# Minibinder substitutions against a Porphyromonadaceae protein

This site asks a binder to cover aromatic and aliphatic side chains while accommodating the charged and polar groups among them. Burying the former is generally favorable, but taking water from the latter has a cost. The target is a Fibrobacter succinogenes major paralogous domain-containing protein from a Porphyromonadaceae bacterium, and the binder has 71 residues. All structures are predictions, and the binding outcomes are computed from them, not measured.

Target sequence: MTMKFRYKSIVFLFVSIVGMISCSDEEEAFATPVPDATGIFVDDRDGITYPWARYGDQEWMTDNMRFQTTEGAFRPDLTPVKPIYYDDGRNRKYYDNYGGLYDFTAANAAVPDGWRLPTDEDWNRLADRVGPYITEAIDLQFGGFYITAESYSQQPIDFYAGVYGFYWTATTDETKSENNFAFCRKIVYNKSGYEQKSIAKGHLLNVRCVRDVK

Starting binder: MIVDPDDVDFDALEELKEIGDFTLYHDEETNRYYVLNEEDGIVVAEFLNDGGDLTDEDAESAFDIIVDLLT

Modelled complex:
Amino acid sequence: MTMKFRYKSIVFLFVSIVGMISCSDEEEAFATPVPDATGIFVDDRDGITYPWARYGDQEWMTDNMRFQTTEGAFRPDLTPVKPIYYDDGRNRKYYDNYGGLYDFTAANAAVPDGWRLPTDEDWNRLADRVGPYITEAIDLQFGGFYITAESYSQQPIDFYAGVYGFYWTATTDETKSENNFAFCRKIVYNKSGYEQKSIAKGHLLNVRCVRDVK
Amino acid sequence: MIVDPDDVDFDALEELKEIGDFTLYHDEETNRYYVLNEEDGIVVAEFLNDGGDLTDEDAESAFDIIVDLLT
């Protein structure tokens, strides 16, 4: 029938009740994540607001960065060339809400004061707390990515939104020469969890920010 | 010009490269490239090539990156 979730657009899967197994908080917990606190951050640079959710000792933005950088390569919200193949009424929200795409330099420049680009460790700590529900816990979007190359004189390659999402980490992939690669996190529509991938720093991905609880 | 992927006849297009279940196609009439996942029939990428400067070699390099990220 259905999976049960308690969060943010909490009727998103149209199941009414989520169970939380409070006395067994390990592998058998089926409860959707419940943040310890929520709030709103206002980026003073452009007035854009970002919701955030607290999970343990971290606060994660629950929306993608949109700050327009002049450093590195930046692309504003995508308007996909074509609606995604899953026409279930969610397509219009995806088109309106993917945020900005940033190369690695732009991603680091986009981070507002008091926040950081998540490290591998930051993502791992979130995953340790919320397990397979990381997408739901911080409302990760499936915004795709763009490939850039020196020889291209046209628009970047348009990766259809709605199936995959890719998010920068701050962590350089030191197994690659010249430090030209960084790790990212890949999510897939209808699949739980995430994967670590390595990609060249010149391509454009979404950005989420995190900070420590004070 | 926007081309609806559902209107594309992939049987008529030049197949440039395959990796696993993914195929890179080139439509010479529109000068666009498509990446199709043959397992589920989903077009996962389209290279618009509005400037006309994208070569087959460029598209194949991008295809390798896409497949590496998707698998």

Substitutions are always in the binder. Each candidate is compared with the parent sequence, the best design so far.

## D4→N

The loop substitution D4→N is predicted to improve binding and is carried forward. The aspartate only grazes target K82, and the asparagine has no lasting partner. Elsewhere, binder M1 gains packing against target Y189, while binder D53 leaves target S153. These contacts do not clearly explain the gain.

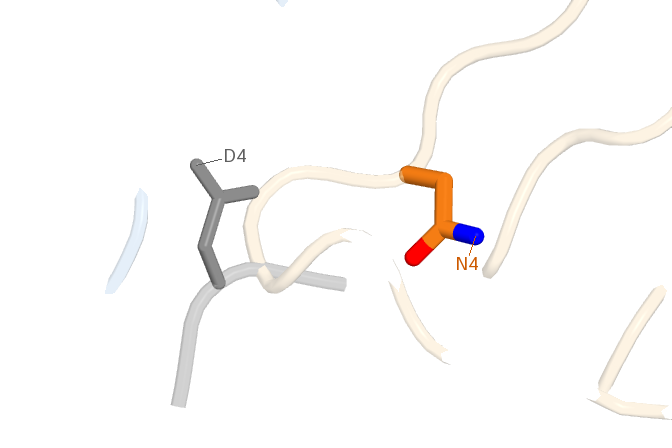
D4→N with the old binder overlaid on the new pose, old side chain gray and new orange; target residues, blue in other close-ups, are too distant to appear. Dashes in these pictures mark polar contacts in a single prediction; the text follows the consensus of the predictions, so the two can differ.

## P5→D and A62→I

With P5→D in a loop and A62→I in the helix, predicted binding is weaker. Position 5 loses its packing on target Y160, while the isoleucine keeps target Y152 and adds I157. The binder shifts, separating its D58 from target Y152 and its I66 from target I147. Either the lost proline or the added bulk could be responsible.

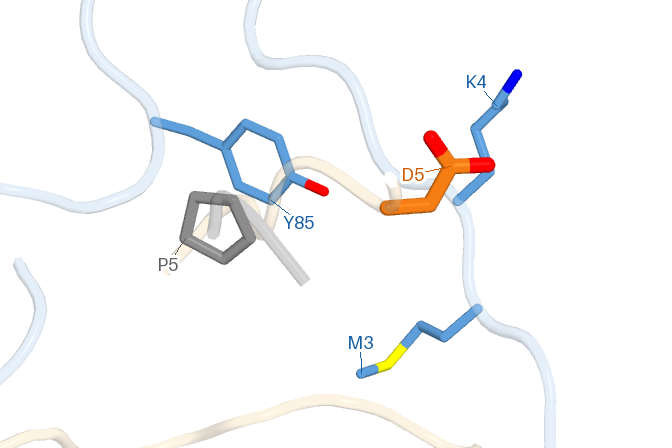
P5→D near target M3, K4 and Y85, with the old binder overlaid on the new pose.

## D58→E

D58→E, in the helix, is predicted to be harmless but is not kept. Aspartate hydrogen-bonds with target S151 and Y152 and rests against the tyrosine, whereas glutamate simply lies against S151. Those hydrogen bonds therefore appear dispensable.

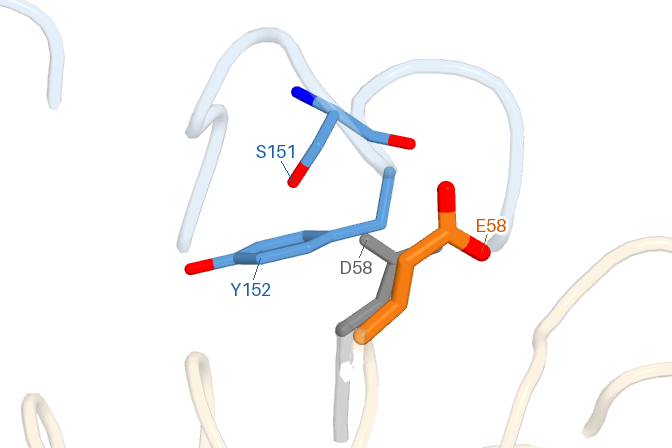
D58→E beside target S151 and Y152.

## I42→A and A62→E

Combining I42→A with A62→E makes the candidate far less likely to bind, by the model. In the parent sequence, loop residue I42 meets target V163 and helix residue A62 meets target Y152. The candidate cannot be placed reliably. Lost nonpolar surface and a charge beside an aromatic ring are both plausible causes.

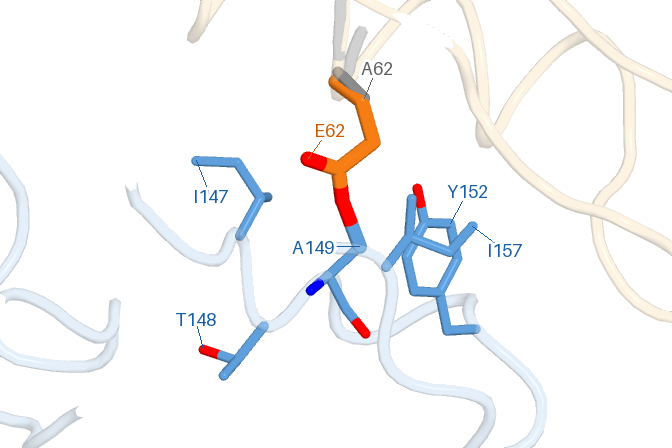
A62→E with target I147, Y152 and I157.

## L69→E

Predicted binding is far weaker with L69→E. This helix leucine sits among target F145, F166, K197 and I199, and with glutamate the model finds no dependable arrangement. The likely reason is the cost of burying a carboxylate in a mostly hydrophobic patch, even with a lysine nearby.

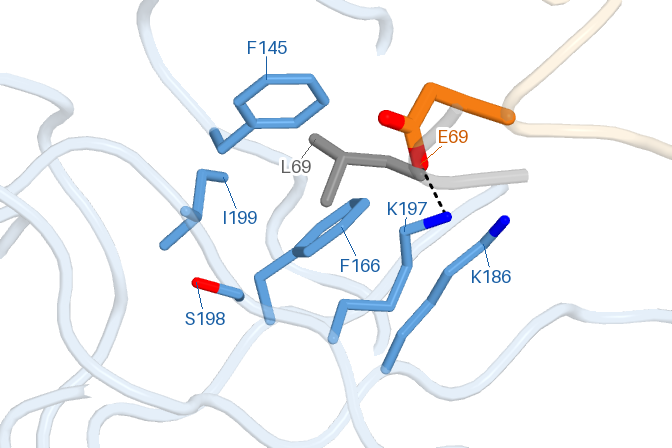
L69→E among target F145, F166, K197 and I199.

## F47→I

F47→I, in the fourth strand, leaves predicted binding about the same and is not retained. Both side chains lie against target I157, and binder L48 picks up contact with target Y85. An aromatic ring seems unnecessary here.

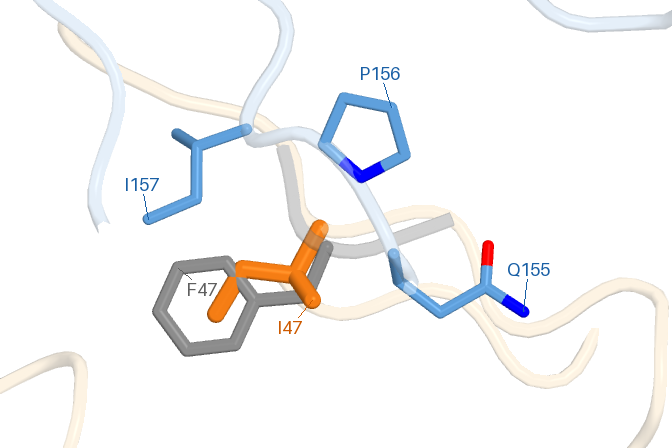
F47→I beside target Q155, P156 and I157.

## N37→I and D40→I

Together, N37→I in the third strand and D40→I in a loop are predicted to impair binding. Both positions previously make little contact; now I37 reaches target F159 and Y160, and I40 reaches target Y164. However, the binder moves, and its M1, P5 and V44 lose packing on target Y189, Y160 and Y164, respectively. The new hydrophobic contacts may not repay those they displace.

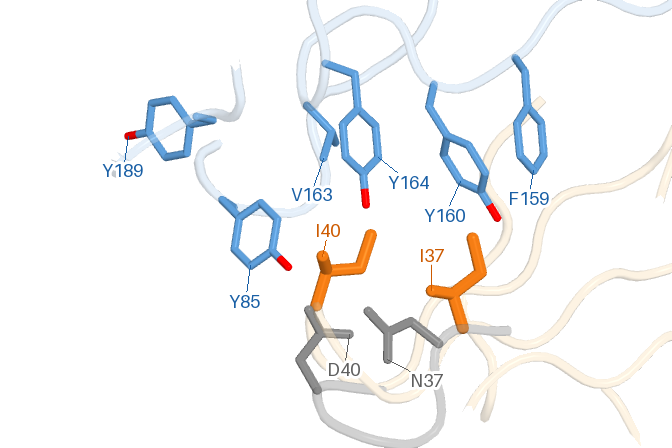
N37→I and D40→I with target F159, Y160 and Y164.

## L48→R

The loop substitution L48→R is predicted to be neutral, so the parent sequence stands. Leucine only skims target K82, P156 and D158, while arginine forms a salt bridge with that aspartate. The attraction may be offset by the cost of desolvating both charges.

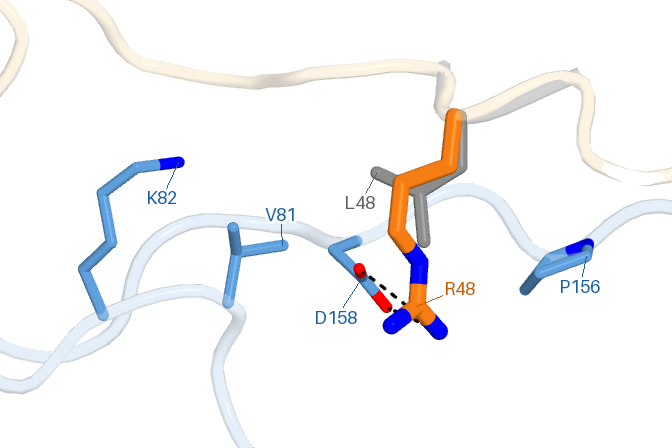
L48→R near target K82, P156 and D158.

## F47→M and D53→N

Predicted binding is stronger with F47→M and D53→N, and both are carried forward. Methionine preserves the strand's packing on target I157. Loop position 53 gives up its contact with target Q155, and binder D58 loses a backbone hydrogen bond to target Y152. The contacts leave the improvement unexplained, and neither substitution can be credited alone.

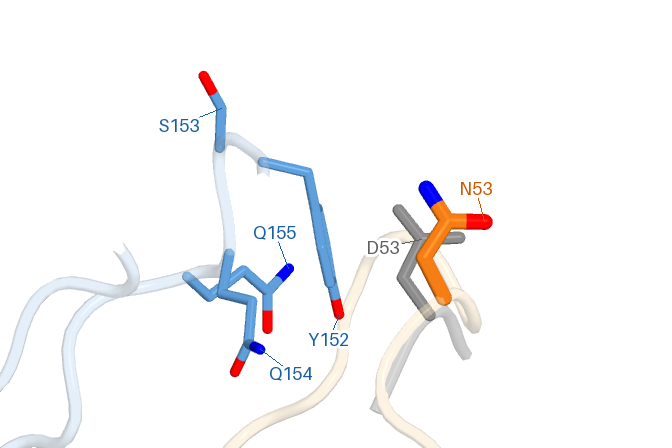
D53→N alongside target Y152, S153, Q154 and Q155.

## D58→W

D58→W is predicted to be harmful. The helix aspartate now only brushes target Y152, whereas tryptophan spreads across target I147, A149, Q154 and I157. The pose changes, and binder L69 loses contact with target K197. Since glutamate is tolerated in an earlier parent sequence, the ring's bulk may be displacing the helix.

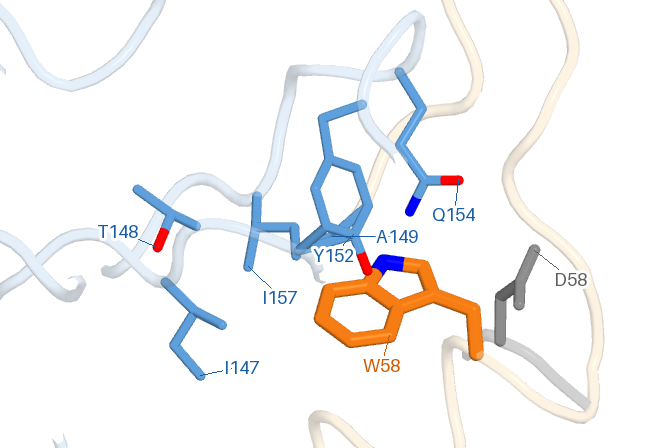
D58→W with target I147, A149, Q154 and I157.

## I42→D and T71→E

The candidate carrying the loop substitutions I42→D and T71→E is less likely to bind, by the model. Position 42 makes only glancing contact with target V163, before and after. Position 71 goes from grazing target K186 and K197 to forming backbone hydrogen bonds with them. These contacts do not account for the decline.

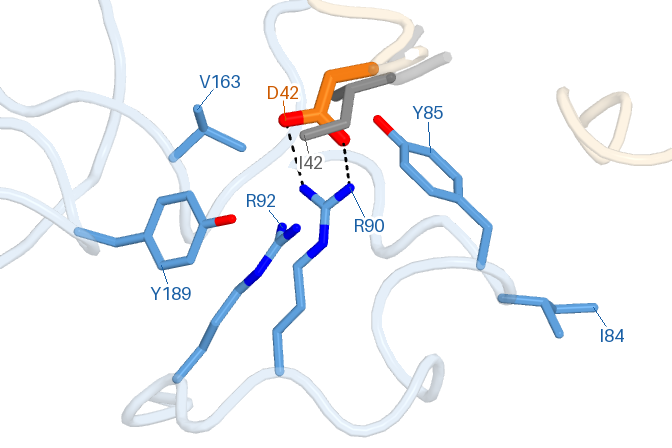
I42→D near target Y85, R90, R92 and V163.

## V44→D

V44→D, in the fourth strand, is predicted to improve binding greatly and joins the parent sequence. Valine lies against target F159 and Y164 and pairs its backbone with target Y160; aspartate merely skirts target V163 and Y164.

The binder settles differently. Its P5 and V43 leave target Y160, and its A45 leaves target F159. In exchange, binder M1 meets target I157 and forms a backbone-to-backbone hydrogen bond with target D158, while binder I2 covers target Y160. The gain probably comes from this rearrangement, perhaps because a charge at position 44 disfavors the earlier pose.

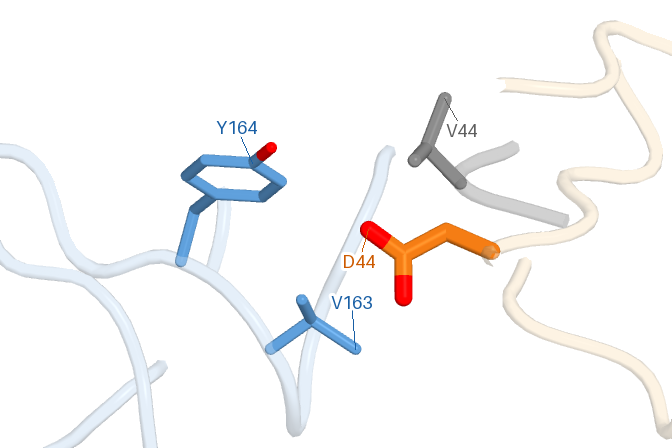
V44→D near target V163 and Y164, with the old binder overlaid on the new pose.

## L69→V

With L69→V, predicted binding is much weaker. Valine still touches target F145, F166 and I199, but the binder repositions. Its M1 loses target I157 and the backbone pairing with D158, though another hydrogen bond replaces the latter, and its E46 leaves target F159. Binder D40 gains packing on target Y164 and a salt bridge with K186. Hydrophobicity alone seems insufficient: leucine's reach and greater helix propensity may also matter.

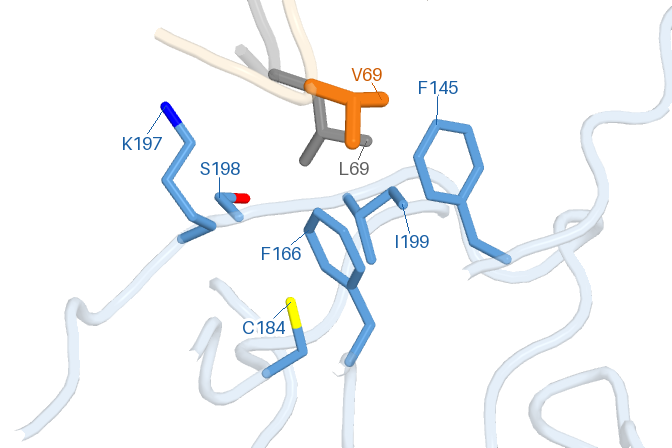
L69→V among target F145, F166 and I199.

## L70→E

L70→E is predicted to impair binding severely. At the helix end, leucine nestles against target Y160, Y164 and F166 and makes a backbone hydrogen bond to target K186. Glutamate has only faint contact with target Y164, K186 and K197. In the altered pose, binder I65 gains target H203, but binder M1, L54 and D58 lose packing. A charge appears poorly suited to this aromatic cluster.

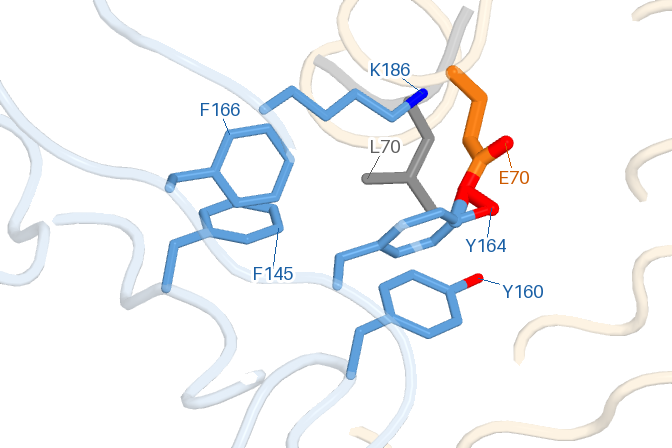
L70→E with target Y160, Y164, F166 and K186.

## I2→F

Predicted binding weakens with I2→F in the N-terminal loop. Isoleucine fits against target Y160 and V163, while phenylalanine finds no consistent partner. Binder N49 and L54 also lose target Q155, although binder I66 gains target F145. The flat, larger ring may fit less well than a branched chain.

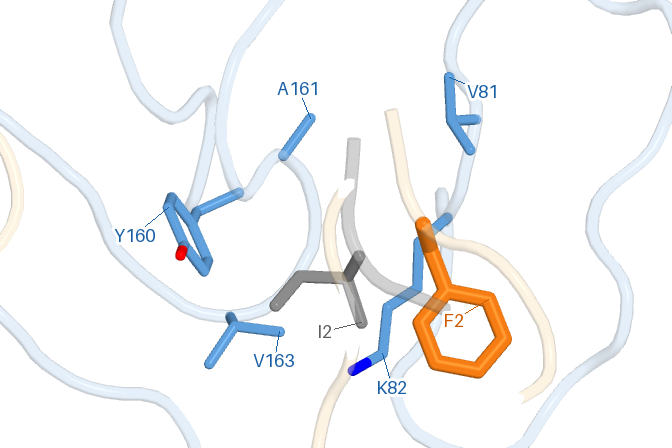
I2→F near target Y160, A161 and V163.

## E46→F

E46→F, in the fourth strand, is predicted to be very harmful. Despite the like charge of nearby target D158, glutamate lies along target F159 and Y160 and hydrogen-bonds to the Y160 backbone. Phenylalanine keeps the packing but cannot make that bond. The binder moves, gaining contact between its I66 and target I147, while its M1 and I2 lose their hold on target I157, D158 and Y160. The hydrogen bond plausibly helps set the pose.

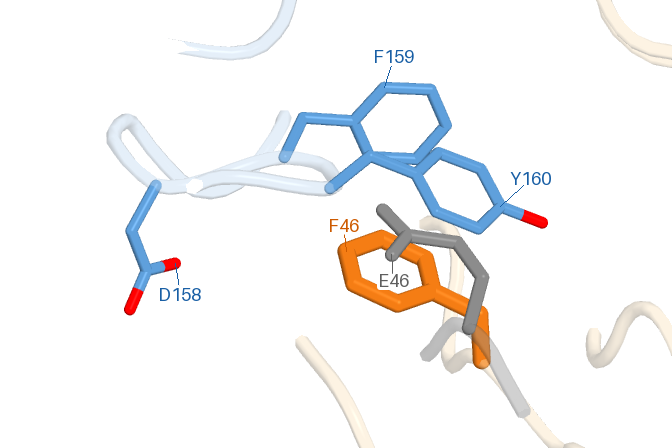
E46→F beside target D158, F159 and Y160.

## The design with D4→N, V44→D, F47→M and D53→N

The best design is the V44→D candidate, which inherits D4→N, F47→M and D53→N. Its interface is modelled with confidence, and its predicted binding is far stronger than the starting binder's.

Final sequence: MIVNPDDVDFDALEELKEIGDFTLYHDEETNRYYVLNEEDGIVDAEMLNDGGNLTDEDAESAFDIIVDLLT

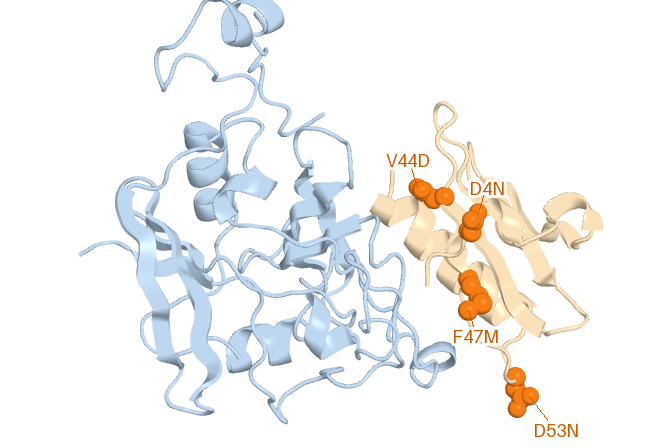
The final complex, with the target pale blue, the binder pale orange and the substituted side chains as orange spheres.

## What the predictions favor

The predictions favor leucines at binder positions 69 and 70, covering target F145, Y160, Y164, F166 and I199. Along the target loop from I157 to V163, the best pose uses binder M1 for packing and backbone pairing, a branched aliphatic side chain at position 2, and a hydrogen-bonding glutamate at 46. Aspartate is preferred to valine at 44, apparently through its effect on the pose, while 47 accepts several hydrophobic shapes.

They disfavor glutamate at either leucine, a shorter side chain at 69, and large rings at 2, 46 or 58. The paired substitutions suggest caution at 5, 37, 40, 42, 62 and 71 without isolating a cause. Extra contacts alone do not ensure stronger predicted binding, so the model's preference is to preserve the leucine pair and the hydrogen bonds to the target loop's backbone.